The site on the bacterial protein YedF, a sulfurtransferase-like protein of selenium metabolism, posed a problem of mixed chemistry. Its helices and strands placed nonpolar side chains among acidic and basic ones, and a binder had to cover the former while leaving the latter with partners or access to water. The binder was a nanobody, numbered here sequentially along its chain. All structures and binding effects were computed, not measured, and they may be mistaken.

Target sequence: MPMPDSETVLLIPRYGMGNAEPDLQLKVMSTYLKLLDENNLLPAIICFYTEGVKLTVEGSPVLDVLQSLEAKGVRIIVCVNCLTYYDLSDKFRVGIECGLTDIIEAQWHASKVLSL

Starting nanobody: QVQLQESGGGLVQAGGSLRLSCAASGNIRDSDRMGWYRQAPGKEREFVASIILDDYTRYADSVKGRFTISRDNAKNTVYLQMNSLKPEDTAVYYCAVEKFILFRPPERETYWGQGTQVTVSS

Predicted starting complex, target first:
């Protein structure tokens, strides 16, 4: 059975991947997560912060794929200060509400950190 | 190890107020979730309120607008201000701390206090 890669942490700071037009950034982010899920390329932790927290709330196109990754053992952590900033606390749908201290701990203890 | 001690419970008439306190010992981070649950006789324990840091709060619908959770991170203490109390609020109130474990099972560890009785008479 495939297991999450204990060495890999993903950081998602934006509502999209890369630097481009917003709809392309979101399309590439959605495809990236879908391909991780379909191919069982499972990071240990995915961290959402700043604008990235919008991917974890009601209306996000990636809720189903994030839930699928979580069911496979991927830990998804989401910055509560960022949810508060955007007034999204009541719309939170996937992951674990955490502080920036938890994101820092993930970064410092991972062997490989990928920022999308 | 986290140890929790509640205080502030008691008997109060409907419409009155009480303030519960819970002092935590051990390693508690500001990002750990602290909260309150309650259990009336013959019922399951139910969520009341929680807080992360000092301003990320959640409340059960039954207590919104009447109860306020707050936290003093320097003292590792969480408070529940209970206003406009109703007989339905009668229960044992439990303090809880939930720690998230990043890299190993269990993913979450929850520590509970002994509980403090709140009784609201009509």
């Amino acid at each position: 059975m495939p297991m999450p890669d204990s060495e890999t942490v993903l950081l998602i700071p934006r509502y999209g991947m890369g630097n481009a037009e917003p709809d392309l950034q979101l399309k590439v982010m959605s495809t990236y997560l879908k391909l991780l899920d379909e191919n069982n390329l499972l990071p240990a932790i995915i961290c959402f912060y700043t604008e990235g927290v919008k991917l974890t709330v009601e209306g996000s196109p990636v809720l189903d794929v994030l839930q699928s990754l979580e069911a496979k053992g991927v830990r998804i952590i989401v910055c509560v200060n960022c949810l508060t900033y955007y007034d999204l606390s009541d719309k939170f749908r996937v992951g674990i509400e955490c502080g920036l201290t938890d994101i820092i701990e993930a970064q410092w203890h991972a062997s490989k950190v990928l920022s999308l | 190890q986290v140890q929790l001690q509640e205080s502030g419970g008691g008997l109060v008439q409907a419409g009155g107020s009480l303030r519960l306190s819970c002092a935590a010992s051990g390693n508690i981070r500001d990002s750990d979730r602290m909260g309150w649950y309650r259990q009336a006789p013959g019922k399951e324990r139910e969520f009341v309120a929680s807080i992360i840091l000092d301003d990320y709060t959640r409340y059960a619908d039954s207590v919104k607008g009447r109860f306020t959770i707050s936290r003093d991170n320097a003292k590792n203490t969480v408070y529940l201000q209970m206003n406009s109390l109703k007989p339905e609020d009668t229960a044992v109130y439990y303090c809880a701390v939930e720690k998230f474990i990043l890299f190993r099972p269990p993913e979450r560890e929850t520590y509970w206090g002994q509980g403090t009785q709140v009784t609201v008479s009509s």

In the starting model, the nanobody's CDR1 met target D102, E105 and E97, CDR2 lay against V80, L83, S89 and E97, and CDR3 reached across I45, R75, I77, I96 and the helix bearing A106 and H109. Each variant carried mutations in the nanobody and was compared with the parent, the best design up to that point.

The variant combining R29E and Y56K was predicted to bind far worse, and it yielded no reliable model of the complex. In the parent, R29 of CDR1 formed salt bridges with target D102 and E105, while Y56 of CDR2 rested on target V80, L83 and S89 and hydrogen-bonded to E97. Glutamate would have faced like charges, and lysine lacked the ring's broad surface. Either mutation could have caused the loss.

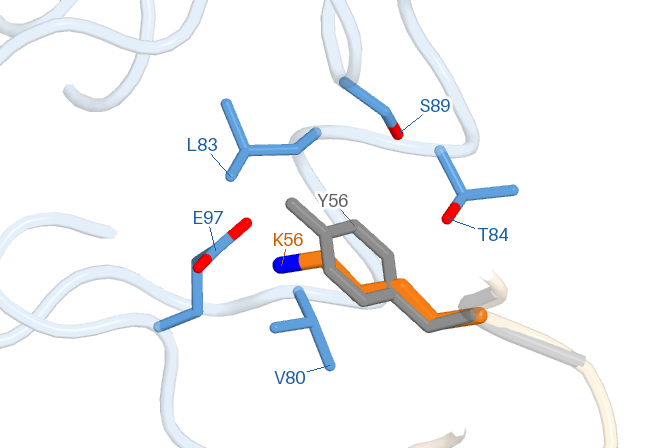
Y56K near target V80, L83, S89 and E97, with the variant laid onto the parent's pose; in close-ups the old side chain is gray, the new one orange and the target blue. Only one of the repeated predictions is pictured each time, with dashes for its possible hydrogen bonds; a bond that most other predictions lack is treated as absent in the text.

With F100N in CDR3, predicted affinity fell sharply. The phenylalanine had covered target I77, I96 and C98 and leaned against R75, whereas the variant could not be placed with confidence. A small amide was probably a poor substitute on this largely nonpolar patch, where it would shed water with little in return.

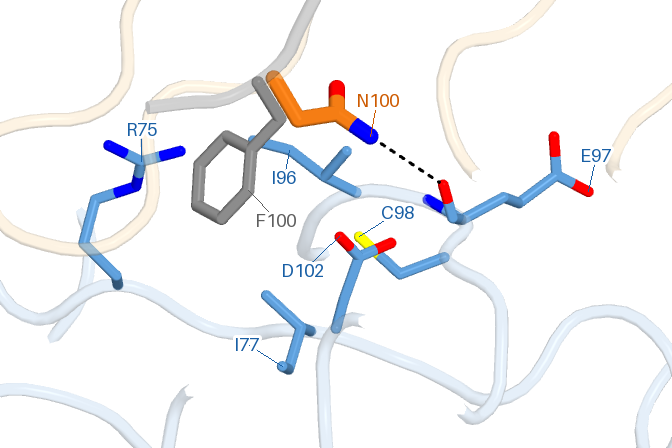
F100N with target R75, I77, I96 and C98.

L102R was computed to be strongly unfavorable, leaving the binding mode uncertain. This CDR3 leucine had nestled against target I45, E105 and A106, with its backbone hydrogen-bonded to R75. Although the target offered acids nearby, a long, charged side chain was presumably hard to accommodate beside I45 and R75.

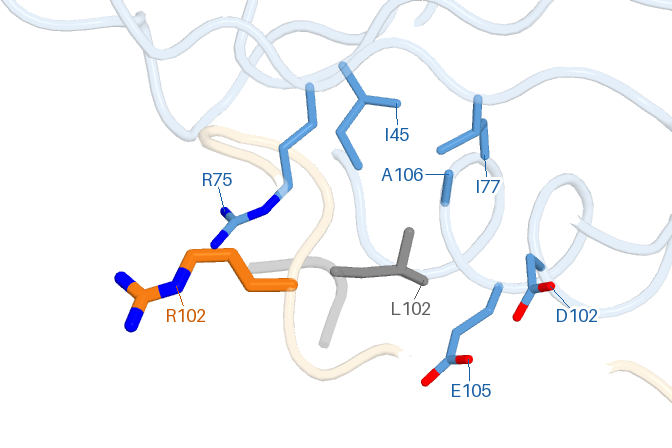
L102R laid onto the parent's pose, near target I45, R75, E105 and A106.

The charge reversal R58E in CDR2 was expected to hurt badly. The arginine had made a salt bridge with target E97 and a hydrogen bond to the backbone of S89. No dependable pose emerged for the variant, consistent with a carboxylate that would repel E97 and could not donate that hydrogen bond.

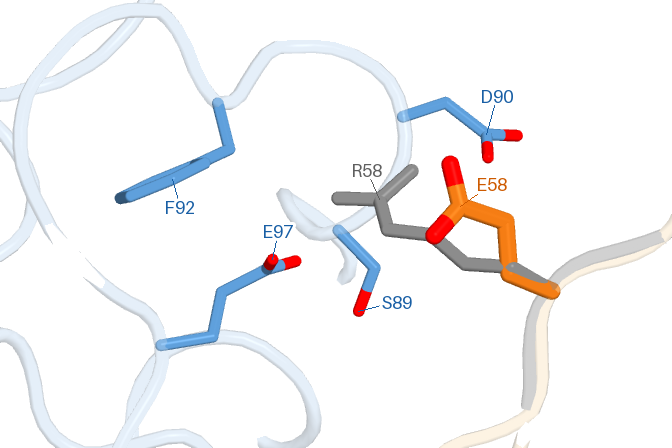
R58E laid onto the parent's pose, near target S89, D90 and E97.

F103L and P105D, made together in CDR3, lowered predicted affinity steeply and left the complex poorly defined. The phenylalanine had lain against target I45, A106 and H109, while the proline only grazed R75. Lost ring surface, a looser backbone or the new charge might each have contributed, and the pair did not distinguish among them.

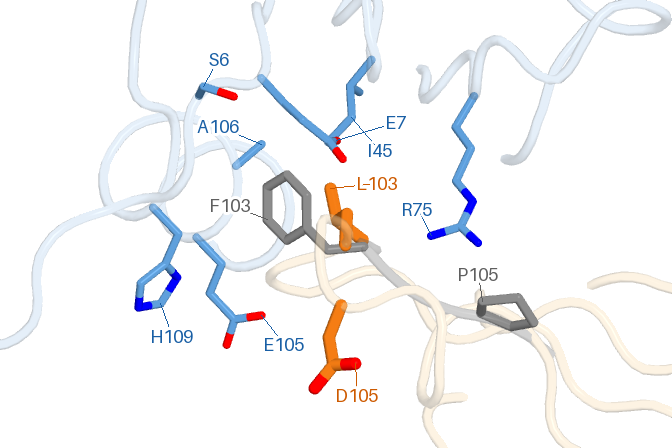
F103L and P105D with target I45, R75, A106 and H109.

Predicted affinity rose when D55N in CDR2 was combined with R104G in CDR3. The aspartate had scarcely reached target N81, but the asparagine hydrogen-bonded to it. Glycine gave up the arginine's backbone hydrogen bond to target R75, and the backbone of binder P105 formed one instead. Binder L102 also gained target I77, while F100 lost that contact and E107 drew away from target R75 and I96. The new amide bond or the removal of a positive charge near R75 may have helped, though neither mutation was tested alone. Both were carried forward in the new parent.

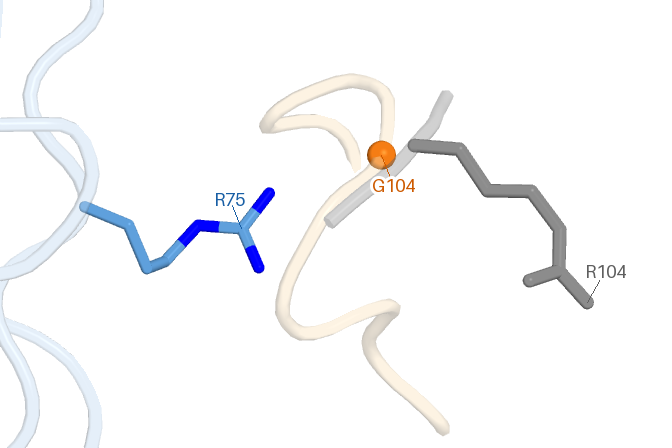
R104G beside target R75.

E107P in CDR3 left predicted affinity essentially unchanged. Proline settled against target R75, which the glutamate had only brushed, and binder F100 regained target I77. However, binder L102 lost I77, F103 lost target A106, and the backbone bond from binder P105 to R75 disappeared. Gains and losses seemed to cancel, and the parent was retained.

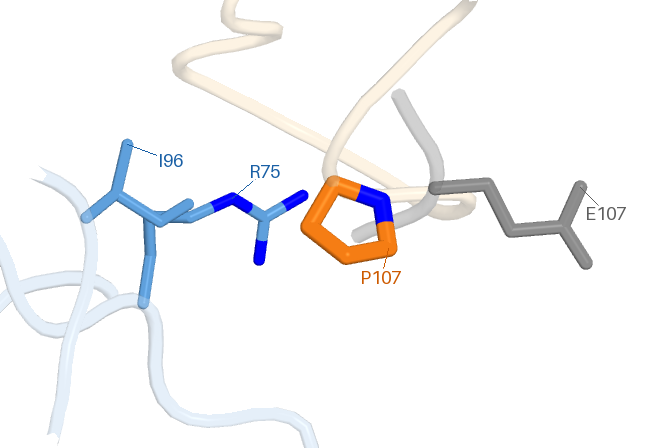
E107P with target R75 and I96.

The S31N variant, altered in CDR1, was predicted to bind worse. Asparagine hydrogen-bonded to target D102 just as serine had, and the only contact lost was between binder R108 and target I96. The larger side chain may have fitted less comfortably, but the contacts gave no clear explanation.

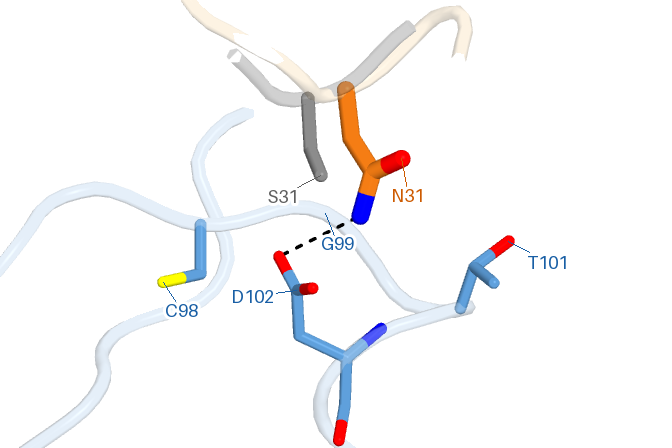
S31N with target C98, G99, T101 and D102.

Adding a hydroxyl through F103Y was computed to be unfavorable. Tyrosine kept the ring's contacts with target I45, A106 and H109 and gained a hydrogen bond to the backbone of A106, but it no longer lay against E7. The new bond perhaps failed to repay the cost of taking a hydroxyl out of water.

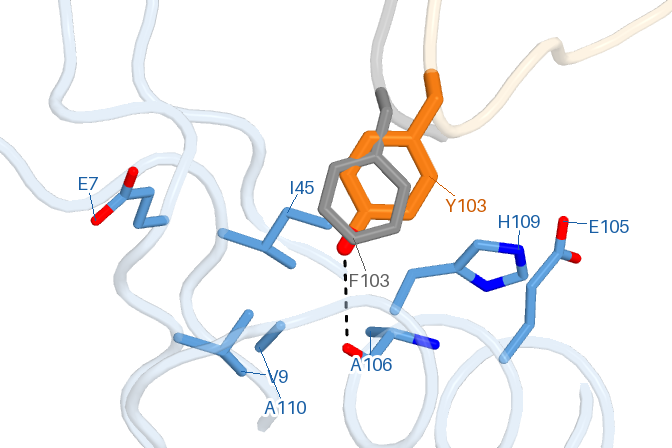
F103Y with target E7, I45, A106 and H109.

L102F brought a large fall in predicted affinity. In this parent the leucine fitted among target I45, I77, E105 and A106, and with phenylalanine no trustworthy pose was found. Taken with the arginine result, this suggested a space too restricted for larger side chains, even nonpolar ones.

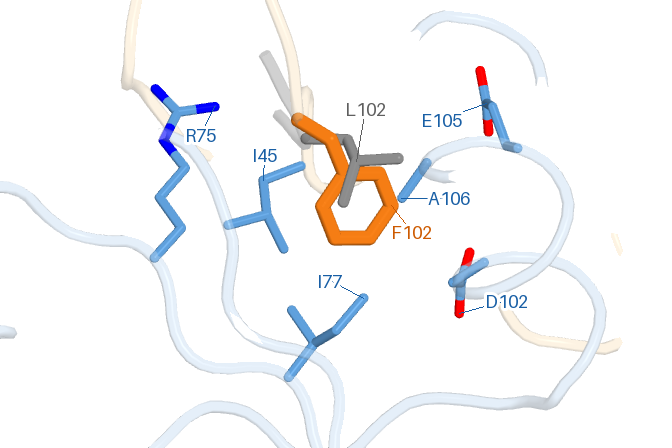
L102F with target I45, I77, E105 and A106.

The F100L variant was predicted to bind better. Where phenylalanine had touched target I96 and C98, leucine touched I77, I96 and D102. Binder E107 returned to target R75 and I96, though close to the like charge of E70, while binder L102 lost target A106 and binder P105 lost its backbone bond to R75. The patch apparently needed nonpolar character more than aromaticity, and the branched side chain may have matched its shape more closely. This variant became the parent.

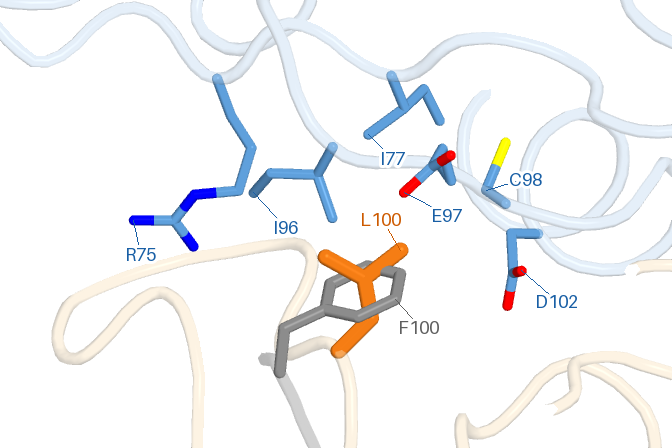
F100L with target I77, I96, C98 and D102.

P106E in CDR3 was expected to hurt severely. The proline had made only glancing contact with target R75, yet the variant adopted a different pose, in which the glutamate found no lasting partner. So large an effect from so marginal a contact suggested that the proline served mainly to shape the loop.

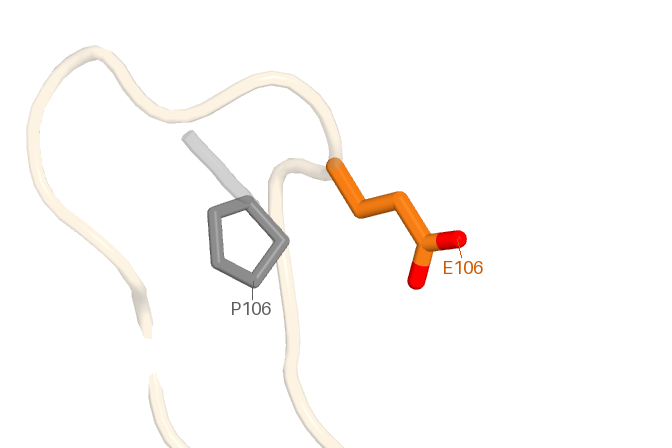
P106E with the parent laid onto the new pose, and no target residue close enough to be drawn.

Predicted affinity dropped a long way with F103Q. Glutamine gave up the ring's contacts with target E7, I45, A106 and H109, and merely skimmed R75 and E105. Binder E107 also moved away from target I96 and E70. A flexible, polar side chain seemingly could not replace a flat, nonpolar face here.

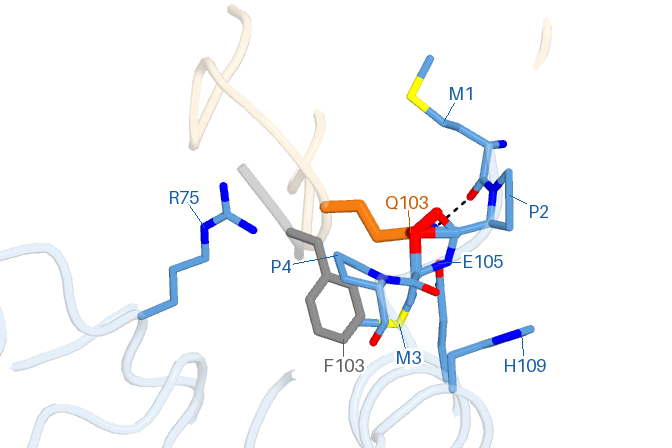
F103Q with target R75, E105 and H109.

L100E proved highly unfavorable in the computation, which could not settle on a bound arrangement. Leucine had lain against target I77, I96 and D102, so glutamate would have put a charge against hydrocarbon and next to another acid. Like asparagine before it, it pointed to a need for a nonpolar residue.

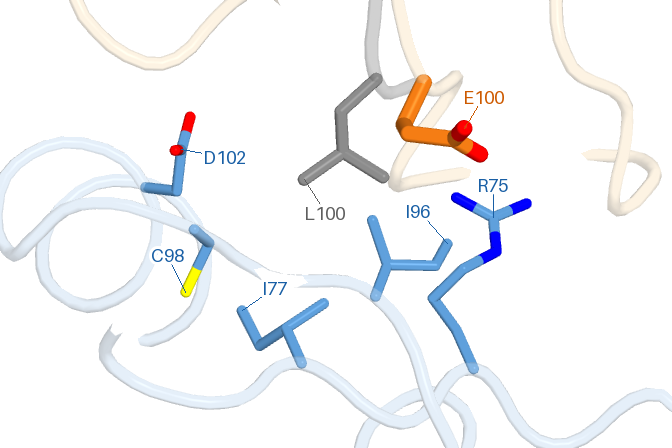
L100E with target R75, I77, I96 and D102.

S31Y lowered predicted affinity. The serine's hydrogen bond to target D102 was lost, and tyrosine made no persistent contact in its place. Binder R29 also lost its salt bridge to target E105, although binder L102 gained target A106 and F103 gained target V9. As with asparagine, a larger residue seemed less suited to this position than serine.

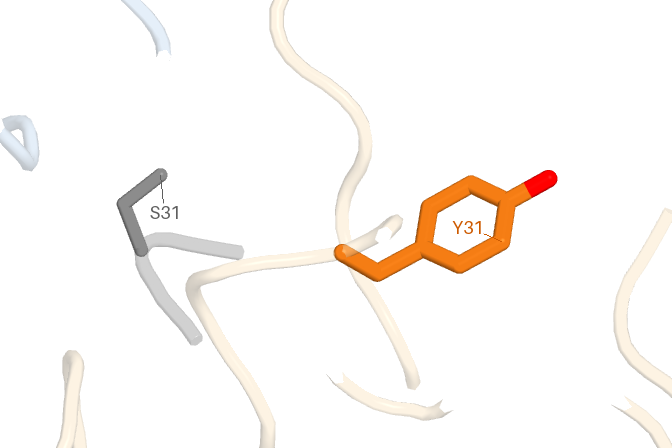
S31Y with the parent laid onto the new pose, and no target residue close enough to be drawn.

The E107Q variant was predicted to bind about as well as the parent, which was kept. Glutamine removed the like-charge approach to target E70 and stayed against R75, but lost I96. Any relief from neutralizing the charge was apparently small or offset by the lost contact.

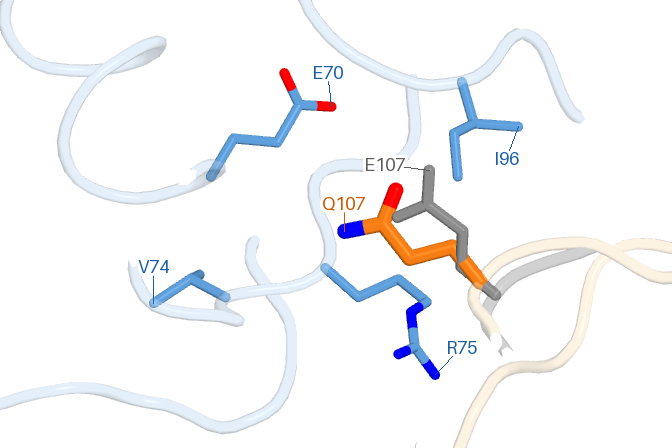
E107Q with target E70, R75 and I96.

E107P, now made in the parent containing L100, raised predicted affinity. Like glutamine, proline retained target R75, lost I96 and removed the charge near E70, so contacts alone did not explain its advantage. Its ring may have steadied the loop. The same mutation had been neutral alongside F100, where it cost contacts elsewhere in CDR3, and its value thus appeared to depend on the rest of the loop. It was carried forward.

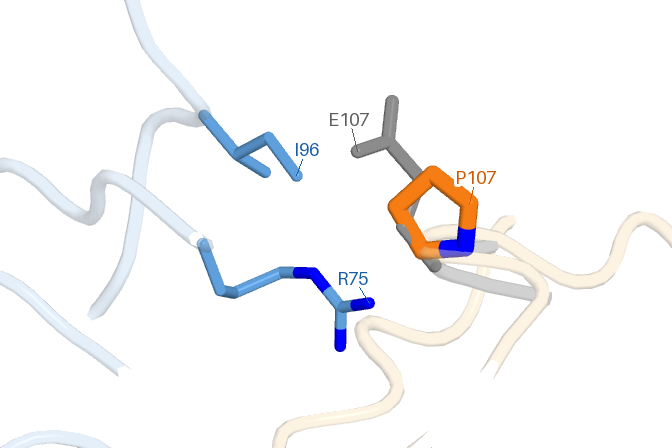
E107P with target R75 and I96.

From that parent, P107G was expected to hurt. Glycine hardly reached target R75, and binder L53 lost target V80, despite new contacts of binder L102 with target D102 and of F103 with target A106. The result fitted the idea that proline supplied both a surface for R75 and useful backbone restraint.

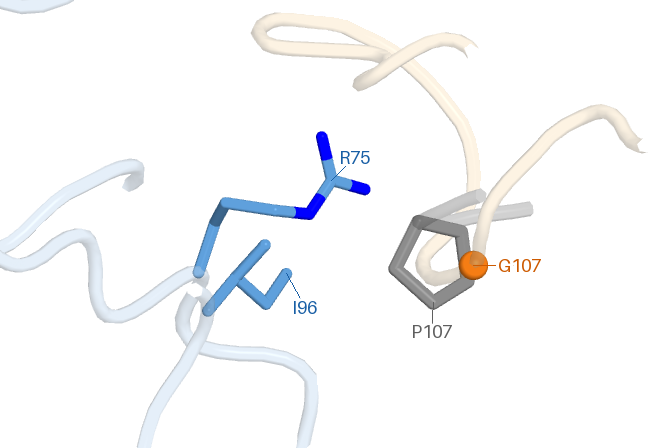
P107G with target R75 and I96.

The I52R variant, changed in CDR2, was predicted to bind much worse. Isoleucine had rested against target V80 and E97, and arginine kept V80 while adding a salt bridge to E97. Its neighbors suffered, however: binder L53 lost V80, and Y56 lost both target L83 and its hydrogen bond to E97. The long side chain probably disrupted a well-fitted cluster to reach an acid already paired with binder R33 and R58.

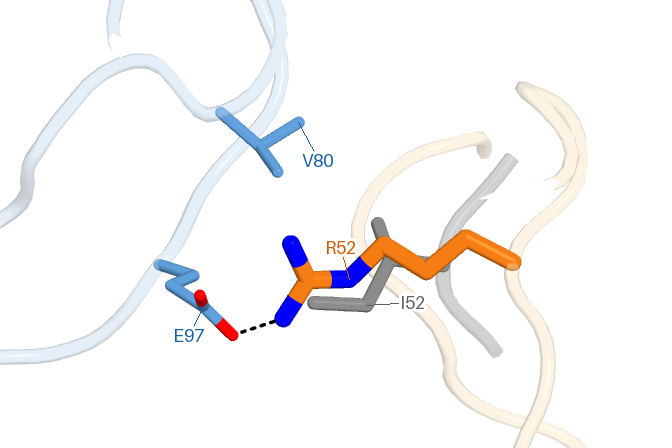
I52R with target V80 and E97.

The best design overall carried D55N, F100L, R104G and E107P. It was predicted to bind far better than the starting nanobody, and its interface was modelled with confidence. In that model the backbone of G104 hydrogen-bonded to target R75, while the earlier bond from N55 to target N81 was no longer evident.

Final nanobody: QVQLQESGGGLVQAGGSLRLSCAASGNIRDSDRMGWYRQAPGKEREFVASIILDNYTRYADSVKGRFTISRDNAKNTVYLQMNSLKPEDTAVYYCAVEKLILFGPPPRETYWGQGTQVTVSS

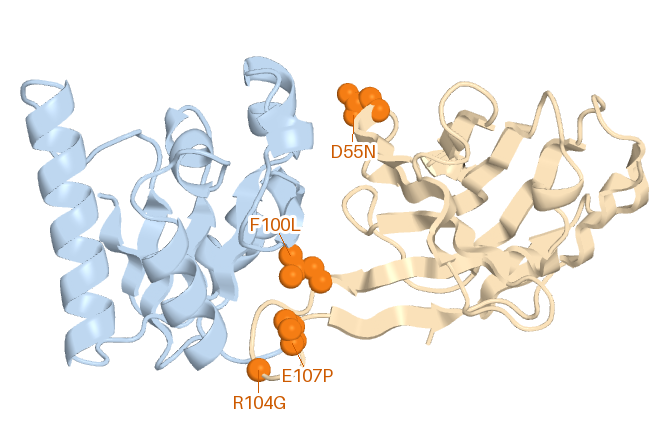
The final complex, with the target pale blue, the binder pale orange and the side chains that differ from the start as orange spheres.

The predictions favored a binder whose CDR3 covered the nonpolar surface around target I45, I77 and I96 with closely fitted side chains: leucine at binder positions 100 and 102, and phenylalanine at 103, reaching target H109. Target R75 was met by backbone hydrogen bonds, in a loop that did best with prolines at 106 and 107 and with glycine at 104, the last tested only alongside N55. Elsewhere, the favored design kept binder I52 and Y56 over target V80, a small serine at 31 beside target D102, and arginines at 29, 33 and 58 facing the target's acids. The computations argued against polar or charged groups on the nonpolar patches, extra bulk at 31 or 102, acids facing acids, and new hydrogen bonds or salt bridges gained at the expense of an existing fit.